# Replacements in a nanobody directed at a cyanobacterial FeS-binding protein

The starting design is a nanobody (VHH) that rests all three CDR loops against an FeS-binding protein from Cyanobacteriota. All structures and binding effects here are computed rather than measured, and may be mistaken.

Target sequence: MSTIVYVCTTCASTWQNGKKVGTSGGEILLATLEAENGTTNLTIKPVNCMSACSHACCVAFAAPGKYSYIFGDLHPEVAGDILDCARTYDTKTDGMIGWNERPEALKKTLIARLPAL

Starting design: QVQLVESGGGLVQAGGSLRLSCAASGNYSKVYVVGWYRQTPGSQRELVATILRIEDKDAGNTNYVDSVKGRFTISGDNAKNTVYLQMSSLKPEDTAVYYCNLETMLRGARYVYSYWGQGTQVTVSS

Co-folded model of the target and the binder:
Amino acid sequence: MSTIVYVCTTCASTWQNGKKVGTSGGEILLATLEAENGTTNLTIKPVNCMSACSHACCVAFAAPGKYSYIFGDLHPEVAGDILDCARTYDTKTDGMIGWNERPEALKKTLIARLPAL
Amino acid sequence: QVQLVESGGGLVQAGGSLRLSCAASGNYSKVYVVGWYRQTPGSQRELVATILRIEDKDAGNTNYVDSVKGRFTISGDNAKNTVYLQMSSLKPEDTAVYYCNLETMLRGARYVYSYWGQGTQVTVSS
Repeated sequence: MSTIVYVCTTCASTWQNGKKVGTSGGEILLATLEAENGTTNLTIKPVNCMSACSHACCVAFAAPGKYSYIFGDLHPEVAGDILDCARTYDTKTDGMIGWNERPEALKKTLIARLPAL
Repeated sequence: QVQLVESGGGLVQAGGSLRLSCAASGNYSKVYVVGWYRQTPGSQRELVATILRIEDKDAGNTNYVDSVKGRFTISGDNAKNTVYLQMSSLKPEDTAVYYCNLETMLRGARYVYSYWGQGTQVTVSS
């Protein structure tokens, strides 16, 4: 199984009368990641919520047997950095990414790291 | 602040073609989505097509409503900061006011800003 990059598509949404209006920031980020993804080892998957609503936009890296990472405060403009970091994650047997291996946009934006199941 | 100016509407015979233009100006993100919407009297605006725009790169993903697939093409020109809707094989059912929409997430924002142009009339006669 390849590395999965989860993207929260409800992050940065506008709501009117209980209904989502327009395109969310997460949807813009998802589309940007898909447009810039040049590797077959990364799977980009939408997800409805990762409990980081105050820190849009959010993504997560996950793979079997590896640590999982959740990042927030990501703007769609940093999609390239997200993909670079995900590619580095993919090379790690346990998913552990060193501080100096993370692009600047992903150094202080880590929300959580979870051990492998 | 973003401003959008549509142009290219008009009267055309069924089977004909038109190209709509949406010129964007103002301060917004390097990544944004431009959409064309249309509206007939008494109805809500409906999506026609969208294009993802990334500054200094080729146009990103495009999407179309089923009723225009194969007939309409959305494209962009980064040098002119303009998005086009090329409409071919026009039908009387395509008659509507066409609106340009730009959606972008400004840095530091918690949501997407949405901007609209004033609309341009497209009339397709039988």

Numbering runs sequentially along each chain and follows no antibody scheme. In CDR1, Ser29 and Lys30 hydrogen-bond to target Glu77, Val31 lies against target Thr32, Pro76 and Glu77, and Val33 meets target Ile28. In CDR2, Leu52, Ile54 and Lys57 follow a target helix along Ala31, Thr32 and Glu36. CDR3 mainly covers loops: Glu103 hydrogen-bonds to target Thr23, Met105 sits among target Ala12, Cys57 and Pro76, and Arg107 and Arg110 form salt bridges with target Glu77 and Asp73, respectively. Each design is built from, and compared with, the best so far, called the template.

## 1. V33L, L106P, R107P

Together, V33L, L106P and R107P seem to help predicted binding greatly. The longer Leu33 shifts from target Ile28 to Thr23. Pro107 rests against target Glu77 in place of the arginine salt bridge, while Pro106, like the leucine before it, only grazes target His75. A backbone hydrogen bond to that histidine passes from binder Met105 to Ala109. The prolines may stiffen CDR3 in a useful shape, although no replacement can be credited alone. This design becomes the template.

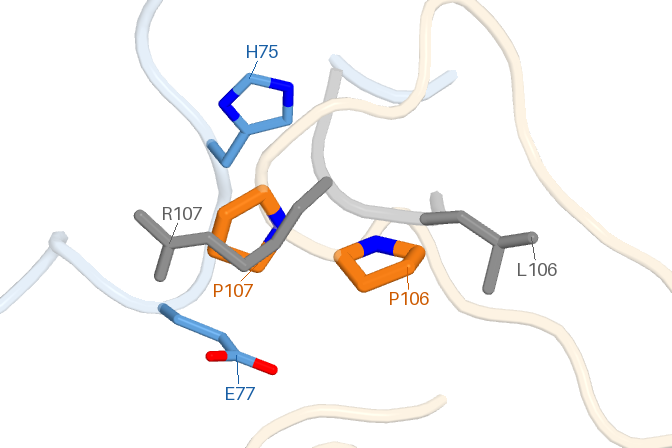
R107P and L106P beside target His75 and Glu77, with old side chains gray, new ones orange and target residues blue. Throughout, dashed lines are the polar contacts of just the one model drawn; the description keeps to bonds found in a majority of the models.

## 2. L33R, G108R, Y111F

With L33R, G108R and Y111F, predicted binding goes down sharply. In the template, Leu33 contacts target Thr23, while Gly108 and Tyr111 skim target His75 and Ala12. The variant cannot be placed reliably, so its contacts are unknown, but two long, charged arginines may be hard to accommodate. The template is kept.

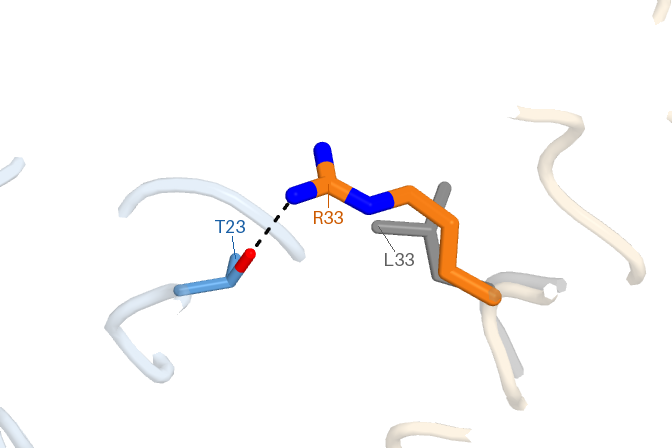
L33R beside target Thr23.

## 3. P107I, Y111Q

The pair P107I and Y111Q is predicted to enhance affinity. Ile107 keeps the proline's contact with target Glu77 and adds target His75, plausibly because its branched hydrocarbon covers more of that loop. Binder position 111 stays at the margin, near target Ala12. The contacts point to the isoleucine without isolating it, and both replacements enter the template.

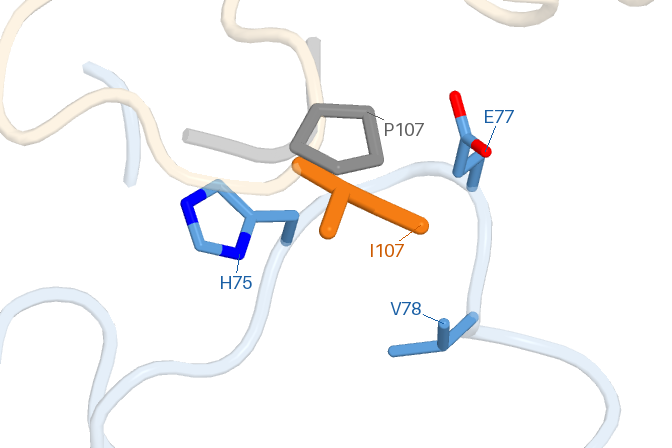
P107I beside target His75, Glu77 and Val78.

## 4. P106Y, I107T, A109V

When P106Y, I107T and A109V are put into the binder, modelled affinity falls steeply. In the current template, the backbones of Pro106, Gly108 and Ala109 hydrogen-bond to target His75. These bonds disappear, and the smaller Thr107 scarcely reaches target His75 or Glu77. New contacts from binder Met105 and Arg110 apparently do not compensate. The template stands.

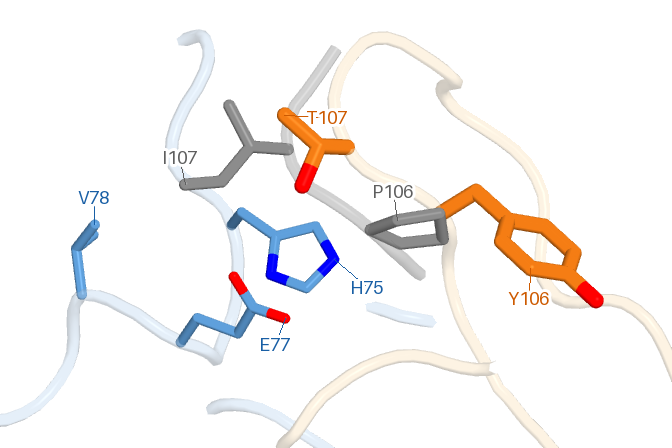
I107T and P106Y near target His75, Glu77 and Val78.

## 5. L33N, M105F, G108L

With L33N, M105F and G108L, binding drops, according to the model. Phe105 retains the methionine's contacts and adds target Ala56. However, polar Asn33 largely leaves target Thr23, and Leu108 lacks the glycine's backbone bond to target His75. These losses may outweigh the broader aromatic contact, and nothing is carried forward.

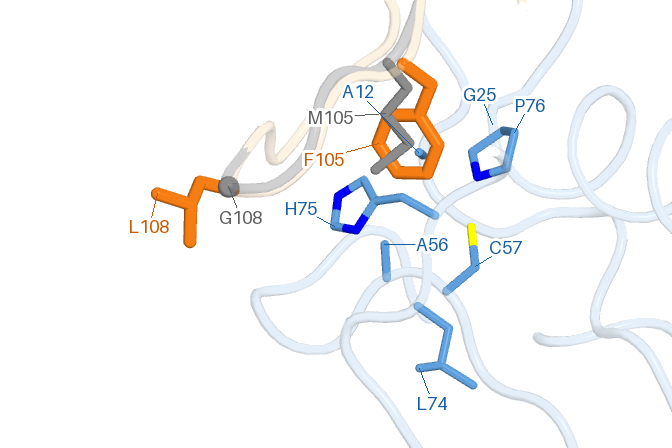
M105F and G108L among target residues including Ala12, Ala56, Cys57, His75 and Pro76.

## 6. S29F, R110F

S29F and R110F appear to help predicted binding. Ser29 gives up its hydrogen bond to target Glu77, and Phe29 finds no lasting partner. Arg110 gives up its bond to the backbone of target Ser54, and Phe110 only brushes target Ala12. Binder Met105 also leaves target Pro76, and binder Gly108 releases target His75. The contacts therefore do not explain the gain. Both phenylalanines join the template.

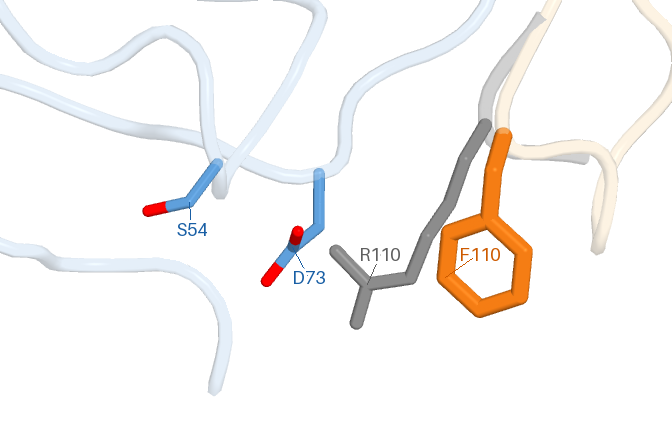
R110F near target Ser54 and Asp73.

## 7. L52F, A109F

Computed binding goes down greatly with L52F and A109F. Phe52 adds target Ile28 to the leucine's contacts with target Ala31 and Thr32, and Phe109 preserves the backbone bond to target His75. No lost contact accounts for the result, though rigid rings may fit poorly at either position. The template is unchanged.

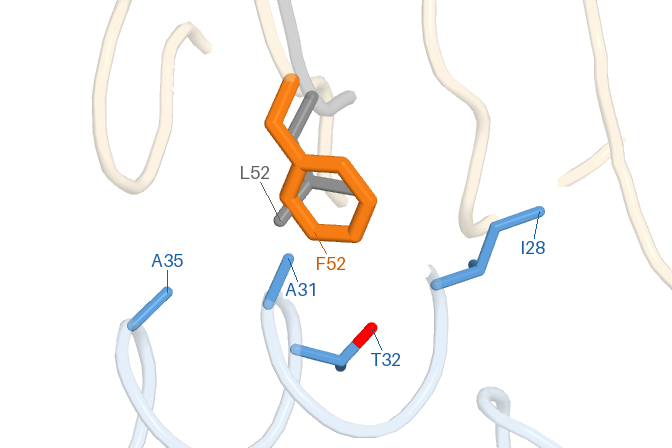
L52F against target Ile28, Ala31, Thr32 and Ala35.

## 8. L52M, K57M, A109G

The combination of L52M, K57M and A109G is predicted to reduce affinity substantially. Met52 holds target Ala31 but loses Thr32, which binder Ile54 picks up. Met57 meets target Ala35, whereas the lysine by now only skirts target Glu36. Gly109 keeps its backbone bond to target His75, but binder Pro106 loses its own. Added flexibility at positions 52 and 109 may be costly. None is retained.

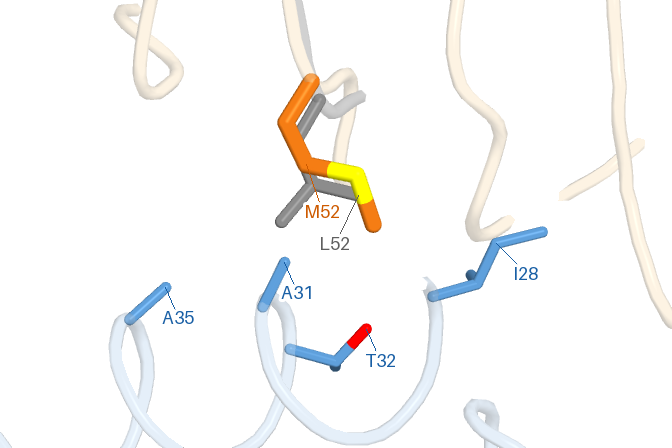
L52M against target Ile28, Ala31, Thr32 and Ala35.

## 9. V31I, T104R

When V31I and T104R are introduced, expected affinity falls sharply. Ile31 touches the same target residues as the valine (Thr32, Pro76 and Glu77), and position 104 remains only just in reach of target Ile28. A backbone bond to target His75 moves from binder Pro106 to Gly108. These modest shifts leave so large a loss unexplained, and the template stays.

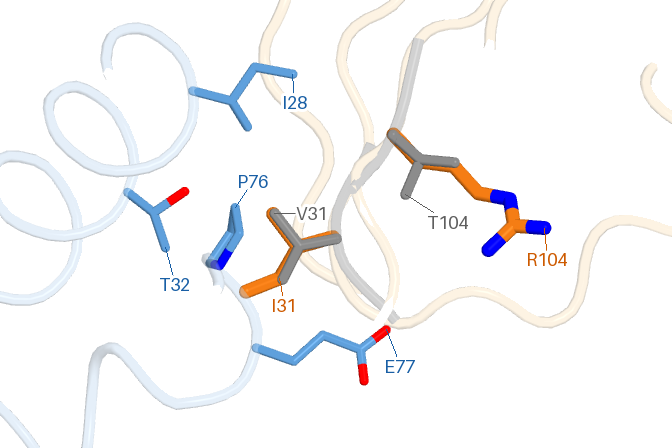
V31I and T104R with target Ile28, Thr32, Pro76 and Glu77.

## 10. E103D, I107Y

Binding drops in the model with E103D and I107Y. Binder Glu103 lies against target Gly22 and Thr23 and hydrogen-bonds to both the backbone and side chain of that threonine. Aspartate, one methylene shorter, keeps only the side-chain bond. Tyr107 moves to target Val78, abandoning target His75 and Glu77. Either change could be responsible, and neither is adopted.

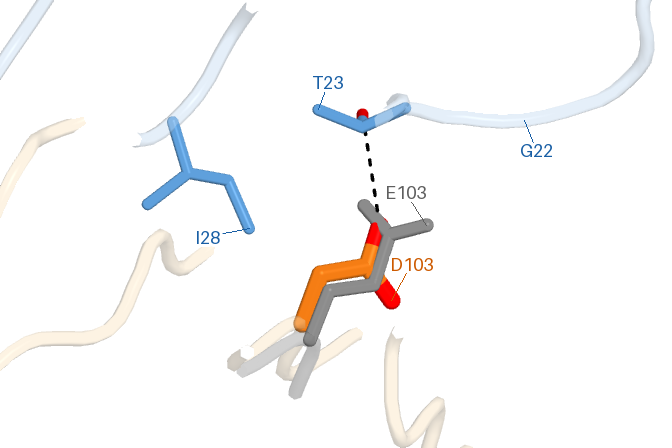
E103D beside target Gly22, Thr23 and Ile28.

## 11. L52F, K57H

L52F and K57H seem to hurt predicted binding severely. Phe52 meets target Ala31 and Thr32 as the leucine does, and His57, like the lysine, hardly engages target Glu36. The contacts offer no explanation, but a second large loss involving Phe52 suggests that a ring suits this position poorly. The template is kept.

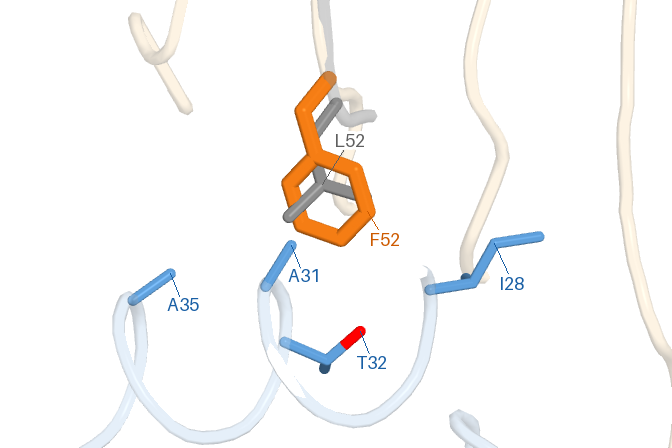
L52F alongside target Ile28, Ala31, Thr32 and Ala35.

## 12. K30Y, G108H

With K30Y and G108H, computed binding goes down steeply. Tyr30 still leans on target Glu77, and position 108 remains peripheral to target His75, so the contacts reveal little. Glycine permits backbone angles that other residues resist, which could explain why every design replacing Gly108 fares worse. Both replacements are dropped.

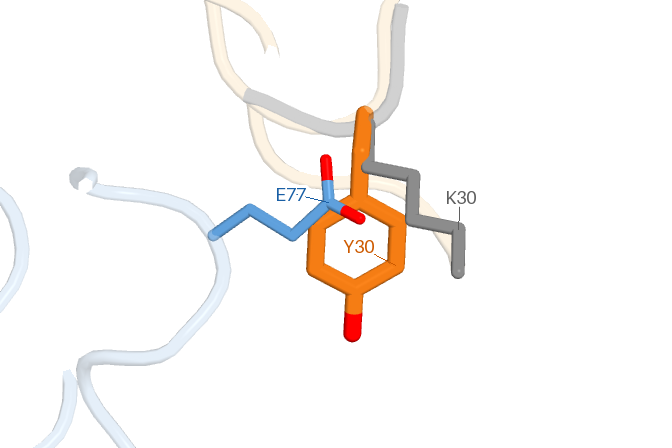
K30Y beside target Glu77.

## 13. E103Y, M105W, V112W

The set E103Y, M105W and V112W is predicted to be strongly affinity-reducing. In the template, Glu103 holds target Thr23, Met105 contacts target Ala12, Cys57 and His75, and Val112 covers target Ser24 and Ile28. No dependable arrangement emerges for the variant, perhaps because three bulky aromatics overfill this surface. The template stands.

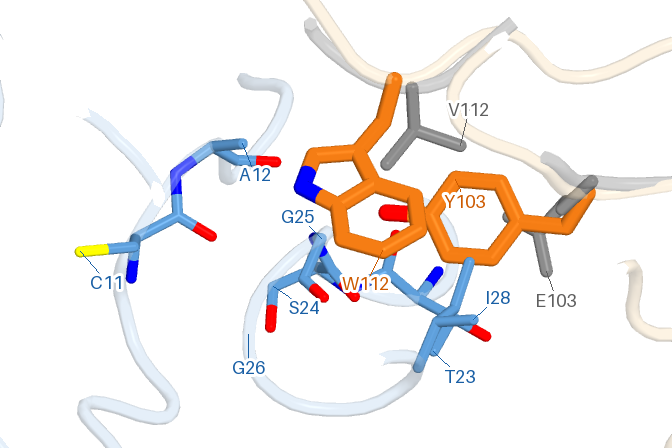
V112W and E103Y, laid onto the template's pose, near target residues including Ala12, Thr23, Ser24 and Ile28.

## 14. L33I, L52T

When L33I and L52T go into the binder, predicted affinity falls by a wide margin. Ile33 trades target Thr23 for Ile28, the partner of the original valine. Thr52 keeps target Ala31 but cedes Thr32 to binder Ile54. Both new side chains branch close to the backbone and may lack the reach of leucine. The template keeps its leucines.

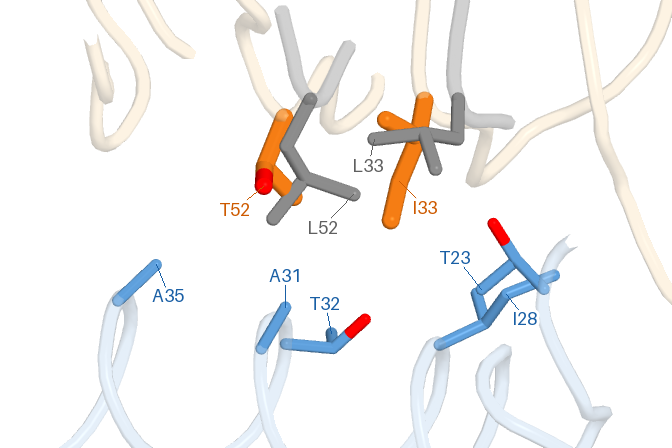
L52T and L33I with target Thr23, Ile28, Ala31, Thr32 and Ala35.

## 15. V31R, T104E, I107V

With V31R, T104E and I107V, modelled binding drops sharply. Arg31 keeps the valine's contacts and adds salt bridges to target Glu36 and Glu77, while position 104 still only grazes target Ile28. The shorter Val107 loses target His75 and the backbone bond to target Glu77. The salt bridges may not repay these losses and the cost of stripping water from charged groups. The design is set aside.

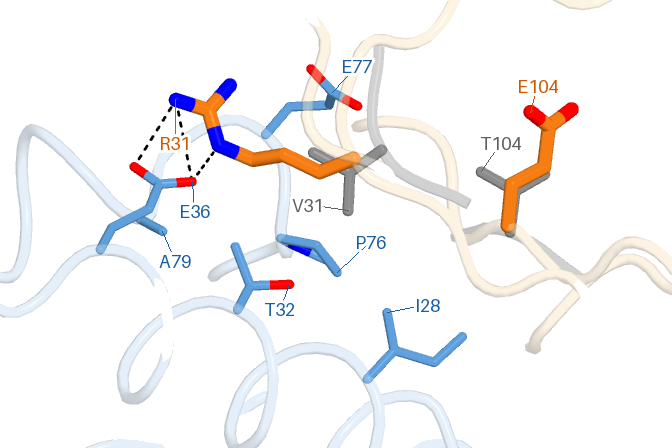
V31R and T104E near target residues including Ile28, Thr32, Glu36 and Glu77.

## 16. T104H, P106D, I107F

T104H, P106D and I107F appear to hurt predicted binding greatly. His104 engages target Ile28 no better than threonine. Asp106 loses the proline's backbone bond to target His75, and Phe107 touches that histidine but lets go of target Glu77. CDR3 probably follows this target loop less closely, and the template remains.

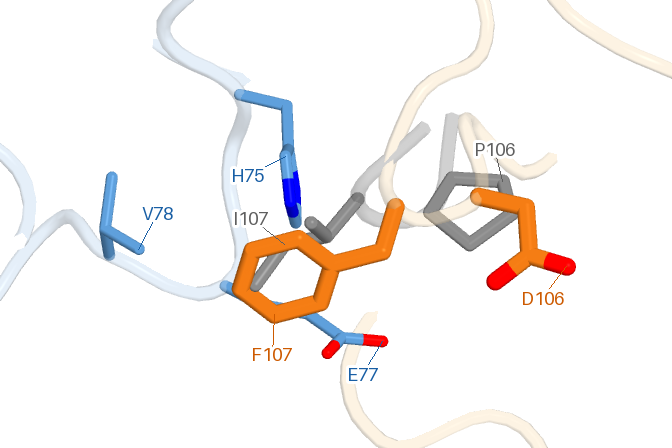
I107F and P106D beside target His75, Glu77 and Val78.

## The final design and what the target favors

Design 6 is the best overall, and is predicted to bind far better than the start. It carries S29F, V33L, L106P, R107I, R110F and Y111Q.

Final sequence: QVQLVESGGGLVQAGGSLRLSCAASGNYFKVYLVGWYRQTPGSQRELVATILRIEDKDAGNTNYVDSVKGRFTISGDNAKNTVYLQMSSLKPEDTAVYYCNLETMPIGAFQVYSYWGQGTQVTVSS

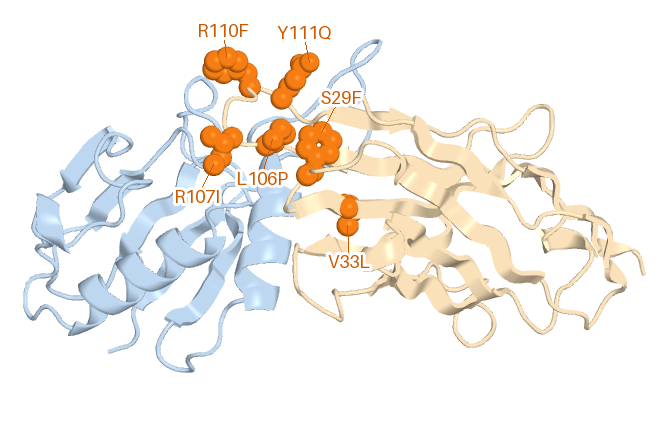
The final complex, with the target pale blue, the binder pale orange and side chains that differ from the start as orange spheres.

The predictions favor medium-sized aliphatic side chains across most of the interface: binder Val31 against target Thr32 and Pro76, Leu33 against target Thr23, and Leu52 and Ile54 along the target helix. In CDR3, they favor Met105 by target Ala12 and Cys57, Val112 by target Ser24 and Ile28, and Ile107 across target His75 and Glu77. The preferred polar anchors are Glu103, long enough to reach the backbone of target Thr23, and backbone bonds from Pro106 and Ala109 to target His75, with glycine retained at binder position 108.

Because replacements always come in groups, these preferences are inferences. The predictions argue against aromatics at binder positions 52, 103, 105 and 107, against shortening Glu103 or Ile107, and against replacing Leu52, Thr104, Pro106, Gly108 or Ala109. Phenylalanine is accepted at binder positions 29 and 110, where it makes little contact. Extra salt bridges or broader contacts alone are no sign of better predicted binding to this target.